Nanobody substitutions at a helix and strand of DecR

The surface covered by this nanobody comprised a helix, a strand and nearby loops toward the C-terminal end of DecR, a bacterial DNA-binding transcriptional activator. All structures and outcomes here were computed, and no affinity was measured.

Target: MITDKIDKAILSVVQRDGRVTNQSLAEQVNLSTAPCWRRLSKLENRGVVDRYVALLNREHVGLSVMVYIHVSLNDHNANTVEVFDRFVEQSTNILECYSVSGEYDYLLRVVAVDVNALEFFLMKKLLKLEPVRSANTSFVLKQKKYSTALPI

Starting nanobody: QVQLVESGGGVVQPGRSLRLSCAASGSTLSLYLMGWYRQAPGKQRELVASIYISSGSTNYADSVKGRFTISRDNSKNTMYLQMNSLKPEDTAVYYCYAMFIRIEGGIVVQMAFYWGQGTQVTVSS

In silico complex, binder last:
Amino acid sequence: MITDKIDKAILSVVQRDGRVTNQSLAEQVNLSTAPCWRRLSKLENRGVVDRYVALLNREHVGLSVMVYIHVSLNDHNANTVEVFDRFVEQSTNILECYSVSGEYDYLLRVVAVDVNALEFFLMKKLLKLEPVRSANTSFVLKQKKYSTALPI
Amino acid sequence: QVQLVESGGGVVQPGRSLRLSCAASGSTLSLYLMGWYRQAPGKQRELVASIYISSGSTNYADSVKGRFTISRDNSKNTMYLQMNSLKPEDTAVYYCYAMFIRIEGGIVVQMAFYWGQGTQVTVSS
Repeated sequence: MITDKIDKAILSVVQRDGRVTNQSLAEQVNLSTAPCWRRLSKLENRGVVDRYVALLNREHVGLSVMVYIHVSLNDHNANTVEVFDRFVEQSTNILECYSVSGEYDYLLRVVAVDVNALEFFLMKKLLKLEPVRSANTSFVLKQKKYSTALPI
Repeated sequence: QVQLVESGGGVVQPGRSLRLSCAASGSTLSLYLMGWYRQAPGKQRELVASIYISSGSTNYADSVKGRFTISRDNSKNTMYLQMNSLKPEDTAVYYCYAMFIRIEGGIVVQMAFYWGQGTQVTVSS
């Protein structure tokens, strides 16, 4: 649990600007650079900051189709789940995978260059997995909100 | 719920024919694509034949070209696989599959696919 107000201020800045310099960060949280660096390094070593990445605009890189797929498996034995999990881990077009409660077993978030590429993924990759019984794909028409900043 | 019901499987001698059928029901979406996969013991599931509903375009595995014909009754949600000149290596469980879509304002907004339960085909001398 993060309870220190200065640590929370550091995390608030960093989760919105991963390229912030140590000097700028220190100024924003009213520290000198050395104690600011030590605090951030501690948080990183504790794993509170998971990793640093850039978020790309998918349309600018030609991934114009984004879908959510509800998947049902034939059964839930350990081998079936392992086969499906390995497929998901190896598939670069699958951005997210959640085990979900209810009628379906998994929720996937998938991107593709177009509808034909998505059809290829469904038919030639996902459908070929023996464990998969069905997939129901909903197309994202507009992404109205997306945020990675946690409310701390 | 969507159901795909296969029929027409059985045991036949080499060189004989069988006709598989698959009836699709229970969907509020438009049927887009139907086809057959098969799985022999110890092997991966493989495509046999498929048909796009609107265009009538078909695809066949090399191993069945010229022997198998996929077709659909335009007045029904039923697909057929005519299997001629059957060989022992055609022995497998044959699975129907179908893909449904919904289009709104010229845009695909939903795709769903389903497997049938399978029908056994055994070719033995």

Numbering is sequential along each chain and follows no antibody scheme. Every substitution was made in the nanobody, on the best design so far, called the parent sequence.

I107T and Q110L were made together in CDR3, where neither original residue had assignable contacts because the starting design could not be placed reliably. The pair was predicted to weaken binding and was dropped. The placement remained uncertain, leaving no structural explanation.

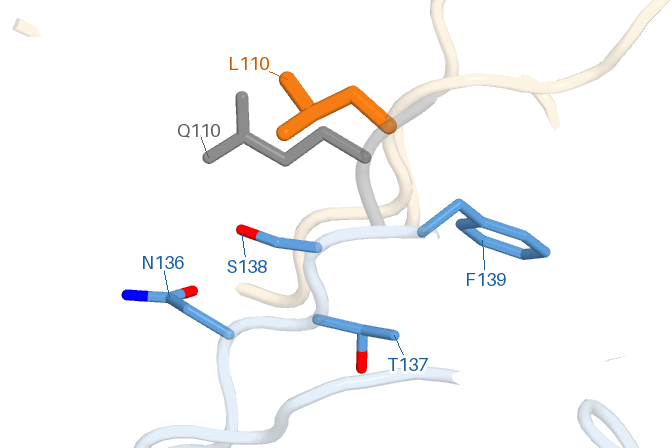
Q110L beside target N136, T137, S138 and F139, with the old side chain gray, the new one orange and target residues blue. Dashes in these pictures mark polar contacts in a single prediction; the description keeps to bonds found in a majority of the models.

V109I lengthened a CDR3 valine whose contacts were likewise unknown. The variant was expected to bind about as strongly as the parent sequence, which stayed. I109 formed a backbone hydrogen bond with target F139 and touched L141, without evident benefit.

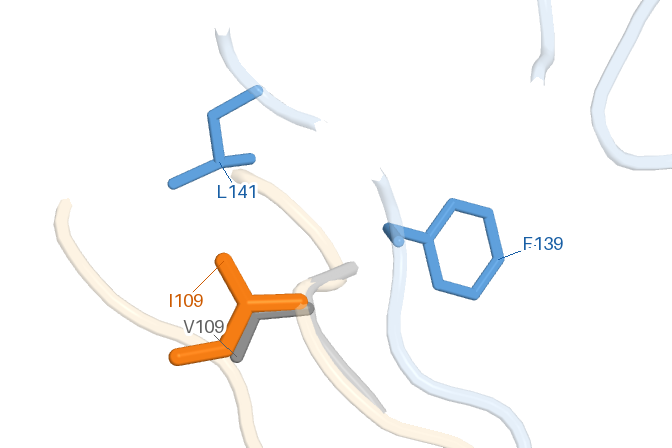
V109I beside target F139 and L141.

V108Y and F113Y put tyrosines at two more CDR3 positions with undefined contacts. The variant showed unchanged predicted binding and was set aside. It too lacked a dependable placement, so it said little about either position.

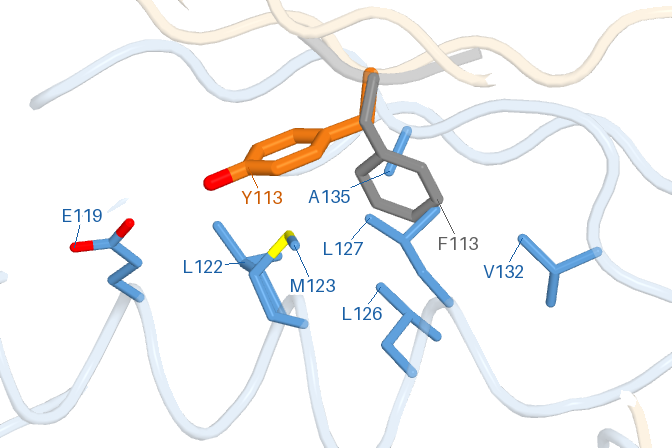
F113Y with target E119, L122, M123, L126, L127, V132 and A135.

Y32R replaced a CDR1 tyrosine, also without known partners, with a positive residue. Modelled binding was on par with the parent sequence, and arginine was not kept. The complex was still too uncertain to show what the charge did.

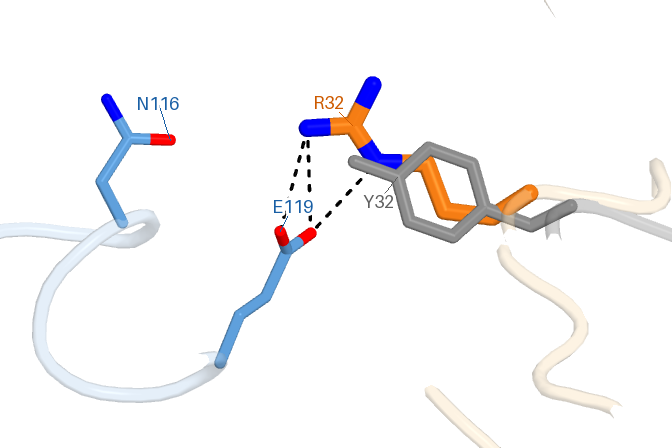
Y32R near target N116 and E119.

L33T made the next CDR1 residue, equally unplaced, smaller and more polar. This variant was predicted to bind better and became the parent sequence. Contacts could now be assigned across the interface, yet T33 made no consistent one itself. Its effect may have been indirect, perhaps through the shape of the neighboring loops.

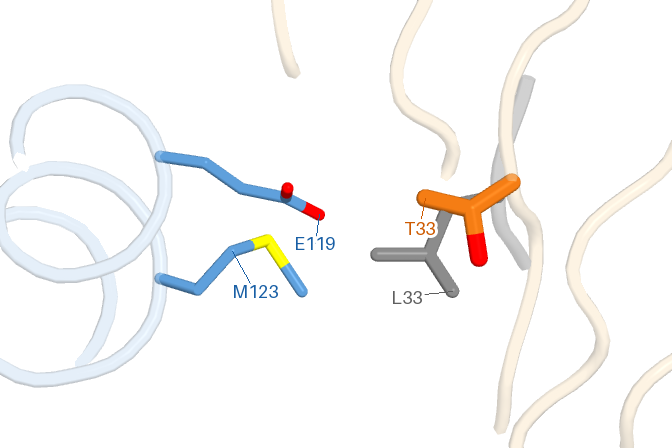
L33T with target E119 and M123.

M99Y changed a CDR3 methionine that lay against L122 and M123 of the target helix. It was expected to improve binding and was carried forward. Y99 kept the M123 contact and hydrogen-bonded to target E119. Nanobody M111 also gained contact with E119, while nanobody Y97 left target M123 and L127. Tyrosine plausibly suited this spot by offering a ring to the methionine and a hydroxyl to the glutamate.

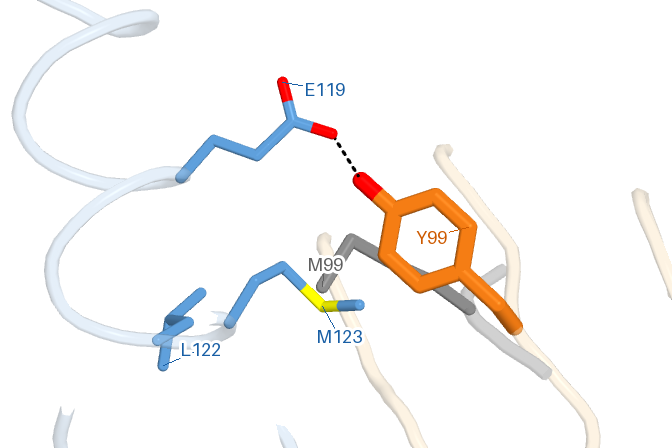
M99Y beside target E119, L122 and M123.

V109I was tried again, now that the valine rested against target L141. It was predicted to be a neutral change, and valine stayed. I109 only grazed target T137, S138, F139 and L141, suggesting that its extra carbon found nothing to fill.

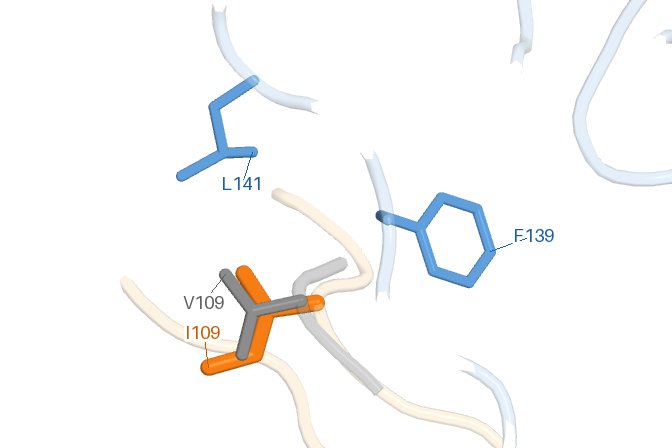
V109I in the newer parent sequence, with target F139 and L141.

M111I and F113I altered two CDR3 residues. M111 touched target E119, L122 and F139 and hydrogen-bonded to T137. F113 contacted target L122, L126, L127, V132, S134 and A135, pairing with the A135 backbone. The variant was predicted to bind less strongly and was discarded. Backbone pairing survived at both positions, but I111 lost E119 and one bond to T137, while I113 gained M123 and lost L126, V132, S134 and the packing against A135. The shorter, branched side chains seemed to cover less surface, though their effects could not be separated.

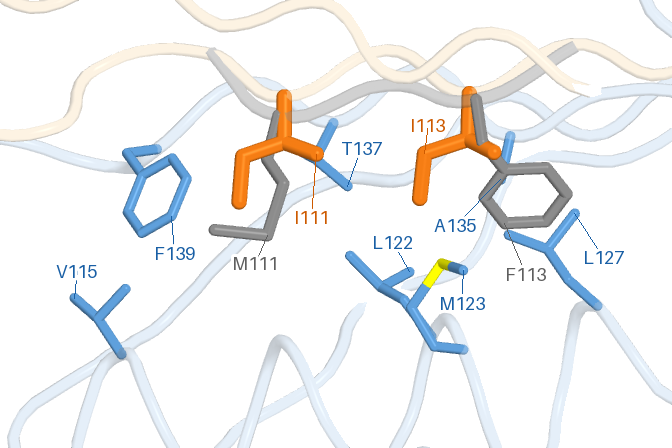
F113I and M111I with target V115, L122, M123, L127, A135, T137 and F139.

I101V trimmed a CDR3 residue that had no persistent target contact. The variant showed poorer predicted binding and was not retained. V101 made no such contact either, but the hydrogen bond from nanobody Y99 to target E119 disappeared. Isoleucine may have helped hold the loop so that Y99 could reach its partner.

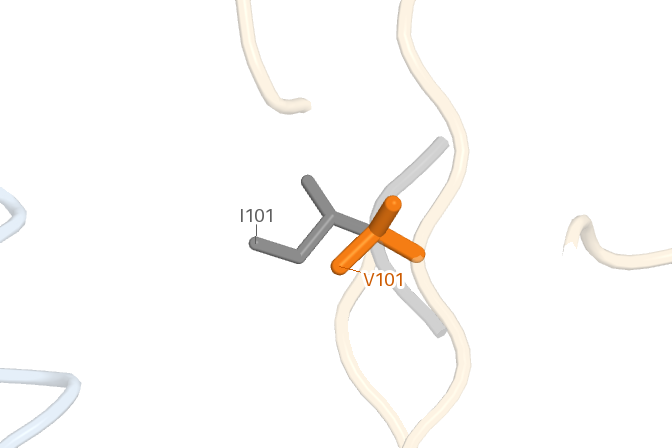
I101V, with no target residue near enough to draw.

Y32K in CDR1 was combined with Y114F in CDR3. Y32 had no regular partner, and Y114 lay against target S134. Computed binding was stronger than that of the parent sequence, and both substitutions were adopted. K32 formed a salt bridge with target E119, F114 kept the S134 contact, and nanobody F113 added target M123. The charge pair was a plausible cause, but neither substitution was tested alone. Arginine at position 32 had brought no gain earlier, possibly because that design lacked a settled placement.

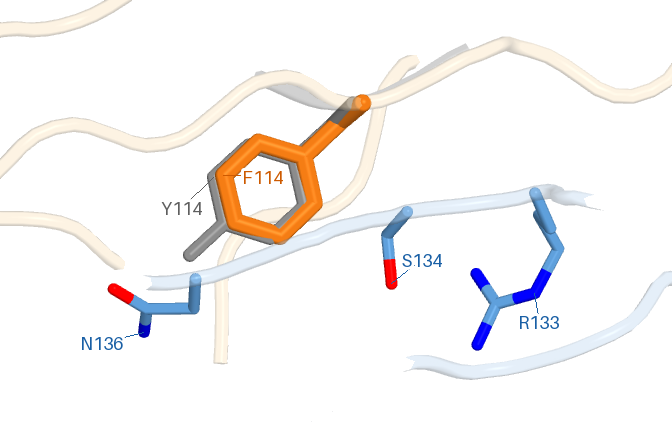
Y114F beside target R133, S134 and N136.

F113W enlarged the ring that touched target L122, M123, L126, L127, V132, S134 and A135. Predicted binding fell sharply, and phenylalanine stayed. W113 retained L122, M123, L127 and the backbone bond to A135 but lost the other packing, and nanobody V108 parted from target V115. The indole was probably too bulky to seat between helix and strand.

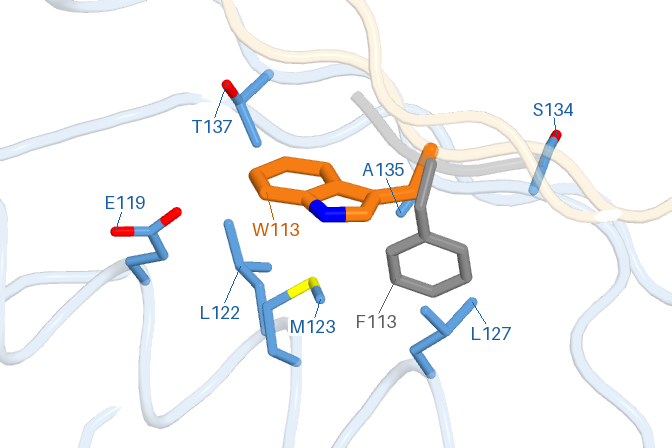
F113W with target E119, L122, M123, L127, S134, A135 and T137.

S54E added a negative charge in CDR2, where the serine had no lasting target contact. It was expected to leave binding as it was, and was not kept. E54 found no partner either, consistent with a position outside the interface.

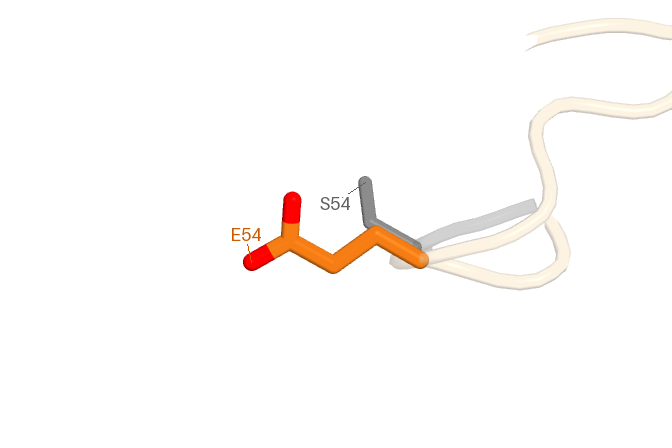
S54E, with no target residue near enough to draw.

F113I was then made alone, replacing the ring that spanned the target helix and strand. This was predicted to give a far worse binder, and it was rejected. I113 held only target M123, L127 and the A135 backbone bond. Nanobody M111 gained packing against target T137, but nanobody V108 again lost target V115. With both larger and smaller residues predicted to do badly, the pocket appeared to fit a phenyl ring closely.

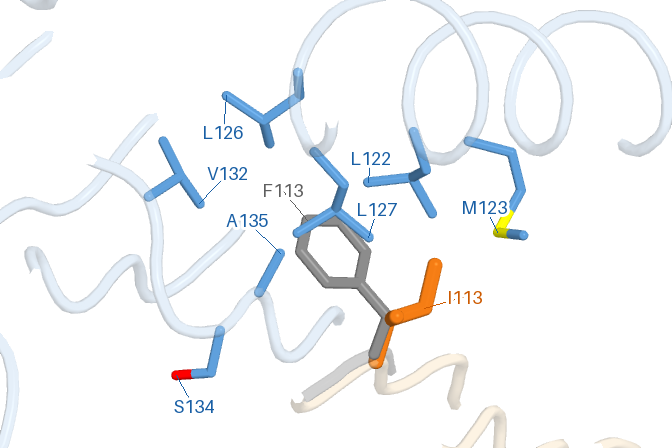
F113I with target L122, M123, L126, L127, V132, S134 and A135.

Y99V and A112H were paired in CDR3. Y99 touched target E119 and M123 and hydrogen-bonded to the former, while A112 lay against target N136. The variant was expected to bind much less strongly and was dropped. V99 had no steady partner, whereas H112 still touched N136. Nanobody Y97, V109 and F114 picked up contacts, but nanobody V108, M111 and F113 lost target V115, E119 and L126, respectively. Losing the tyrosine's reach was a likely cause, although histidine may have contributed.

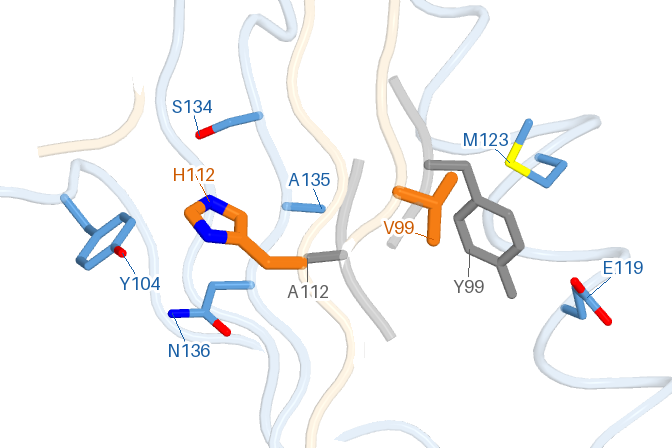
A112H and Y99V with target Y104, E119, M123, S134, A135 and N136.

V109Y placed a ring on the CDR3 residue whose backbone paired with target F139. The variant showed weaker modelled binding, so the parent sequence stood. Y109 kept that pairing and added target L141, but nanobody F113 lost target M123. The larger side chain may have shifted the loop at the expense of packing elsewhere.

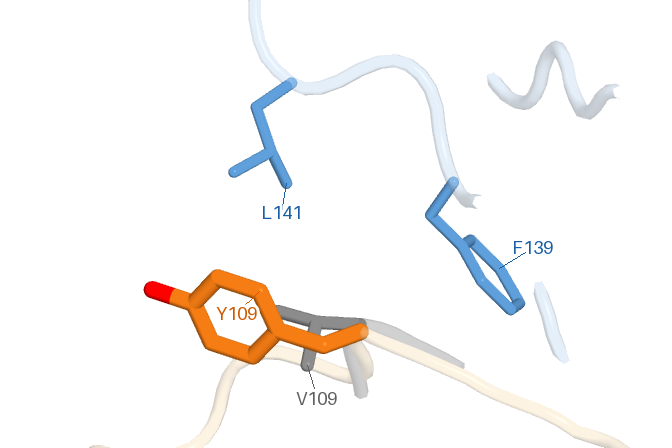
V109Y beside target F139 and L141.

The best design carried Y32K, L33T, M99Y and Y114F. It was predicted to bind far better than the start, with a confidently modelled interface.

Final nanobody: QVQLVESGGGVVQPGRSLRLSCAASGSTLSLKTMGWYRQAPGKQRELVASIYISSGSTNYADSVKGRFTISRDNSKNTMYLQMNSLKPEDTAVYYCYAYFIRIEGGIVVQMAFFWGQGTQVTVSS

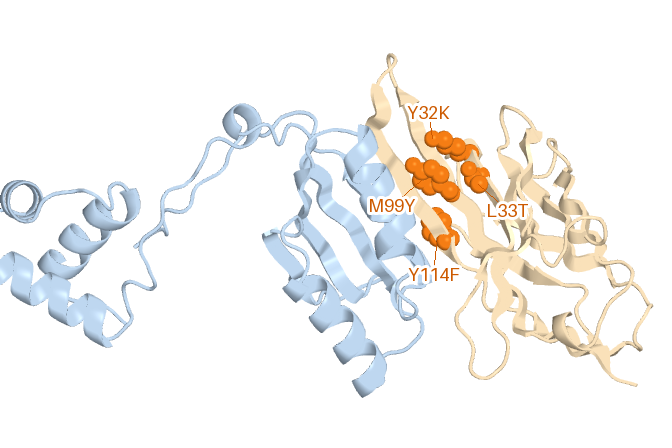
The final complex, with the target pale blue, the nanobody pale orange and side chains differing from the start as orange spheres.

Overall, the predictions favored a binder that extended the target strand and covered the adjacent helix. Nanobody V109, M111, F113 and framework W115 paired through their backbones with target F139, T137, A135 and R133, respectively. Position 113 called for phenylalanine, reaching target L122, M123, L126, L127 and V132. A long, flexible methionine at 111 covered target L118, L122 and F139, though it was never varied alone. Target E119 was well served by a tyrosine hydroxyl from 99 and a lysine charge from 32. Threonine at 33 and isoleucine at 101 were favored despite making no steady contact, and valine sufficed at 109. The predictions argued against tryptophan or isoleucine at 113, tyrosine at 109, valine at 101, and the pairs Y99V with A112H and I107T with Q110L.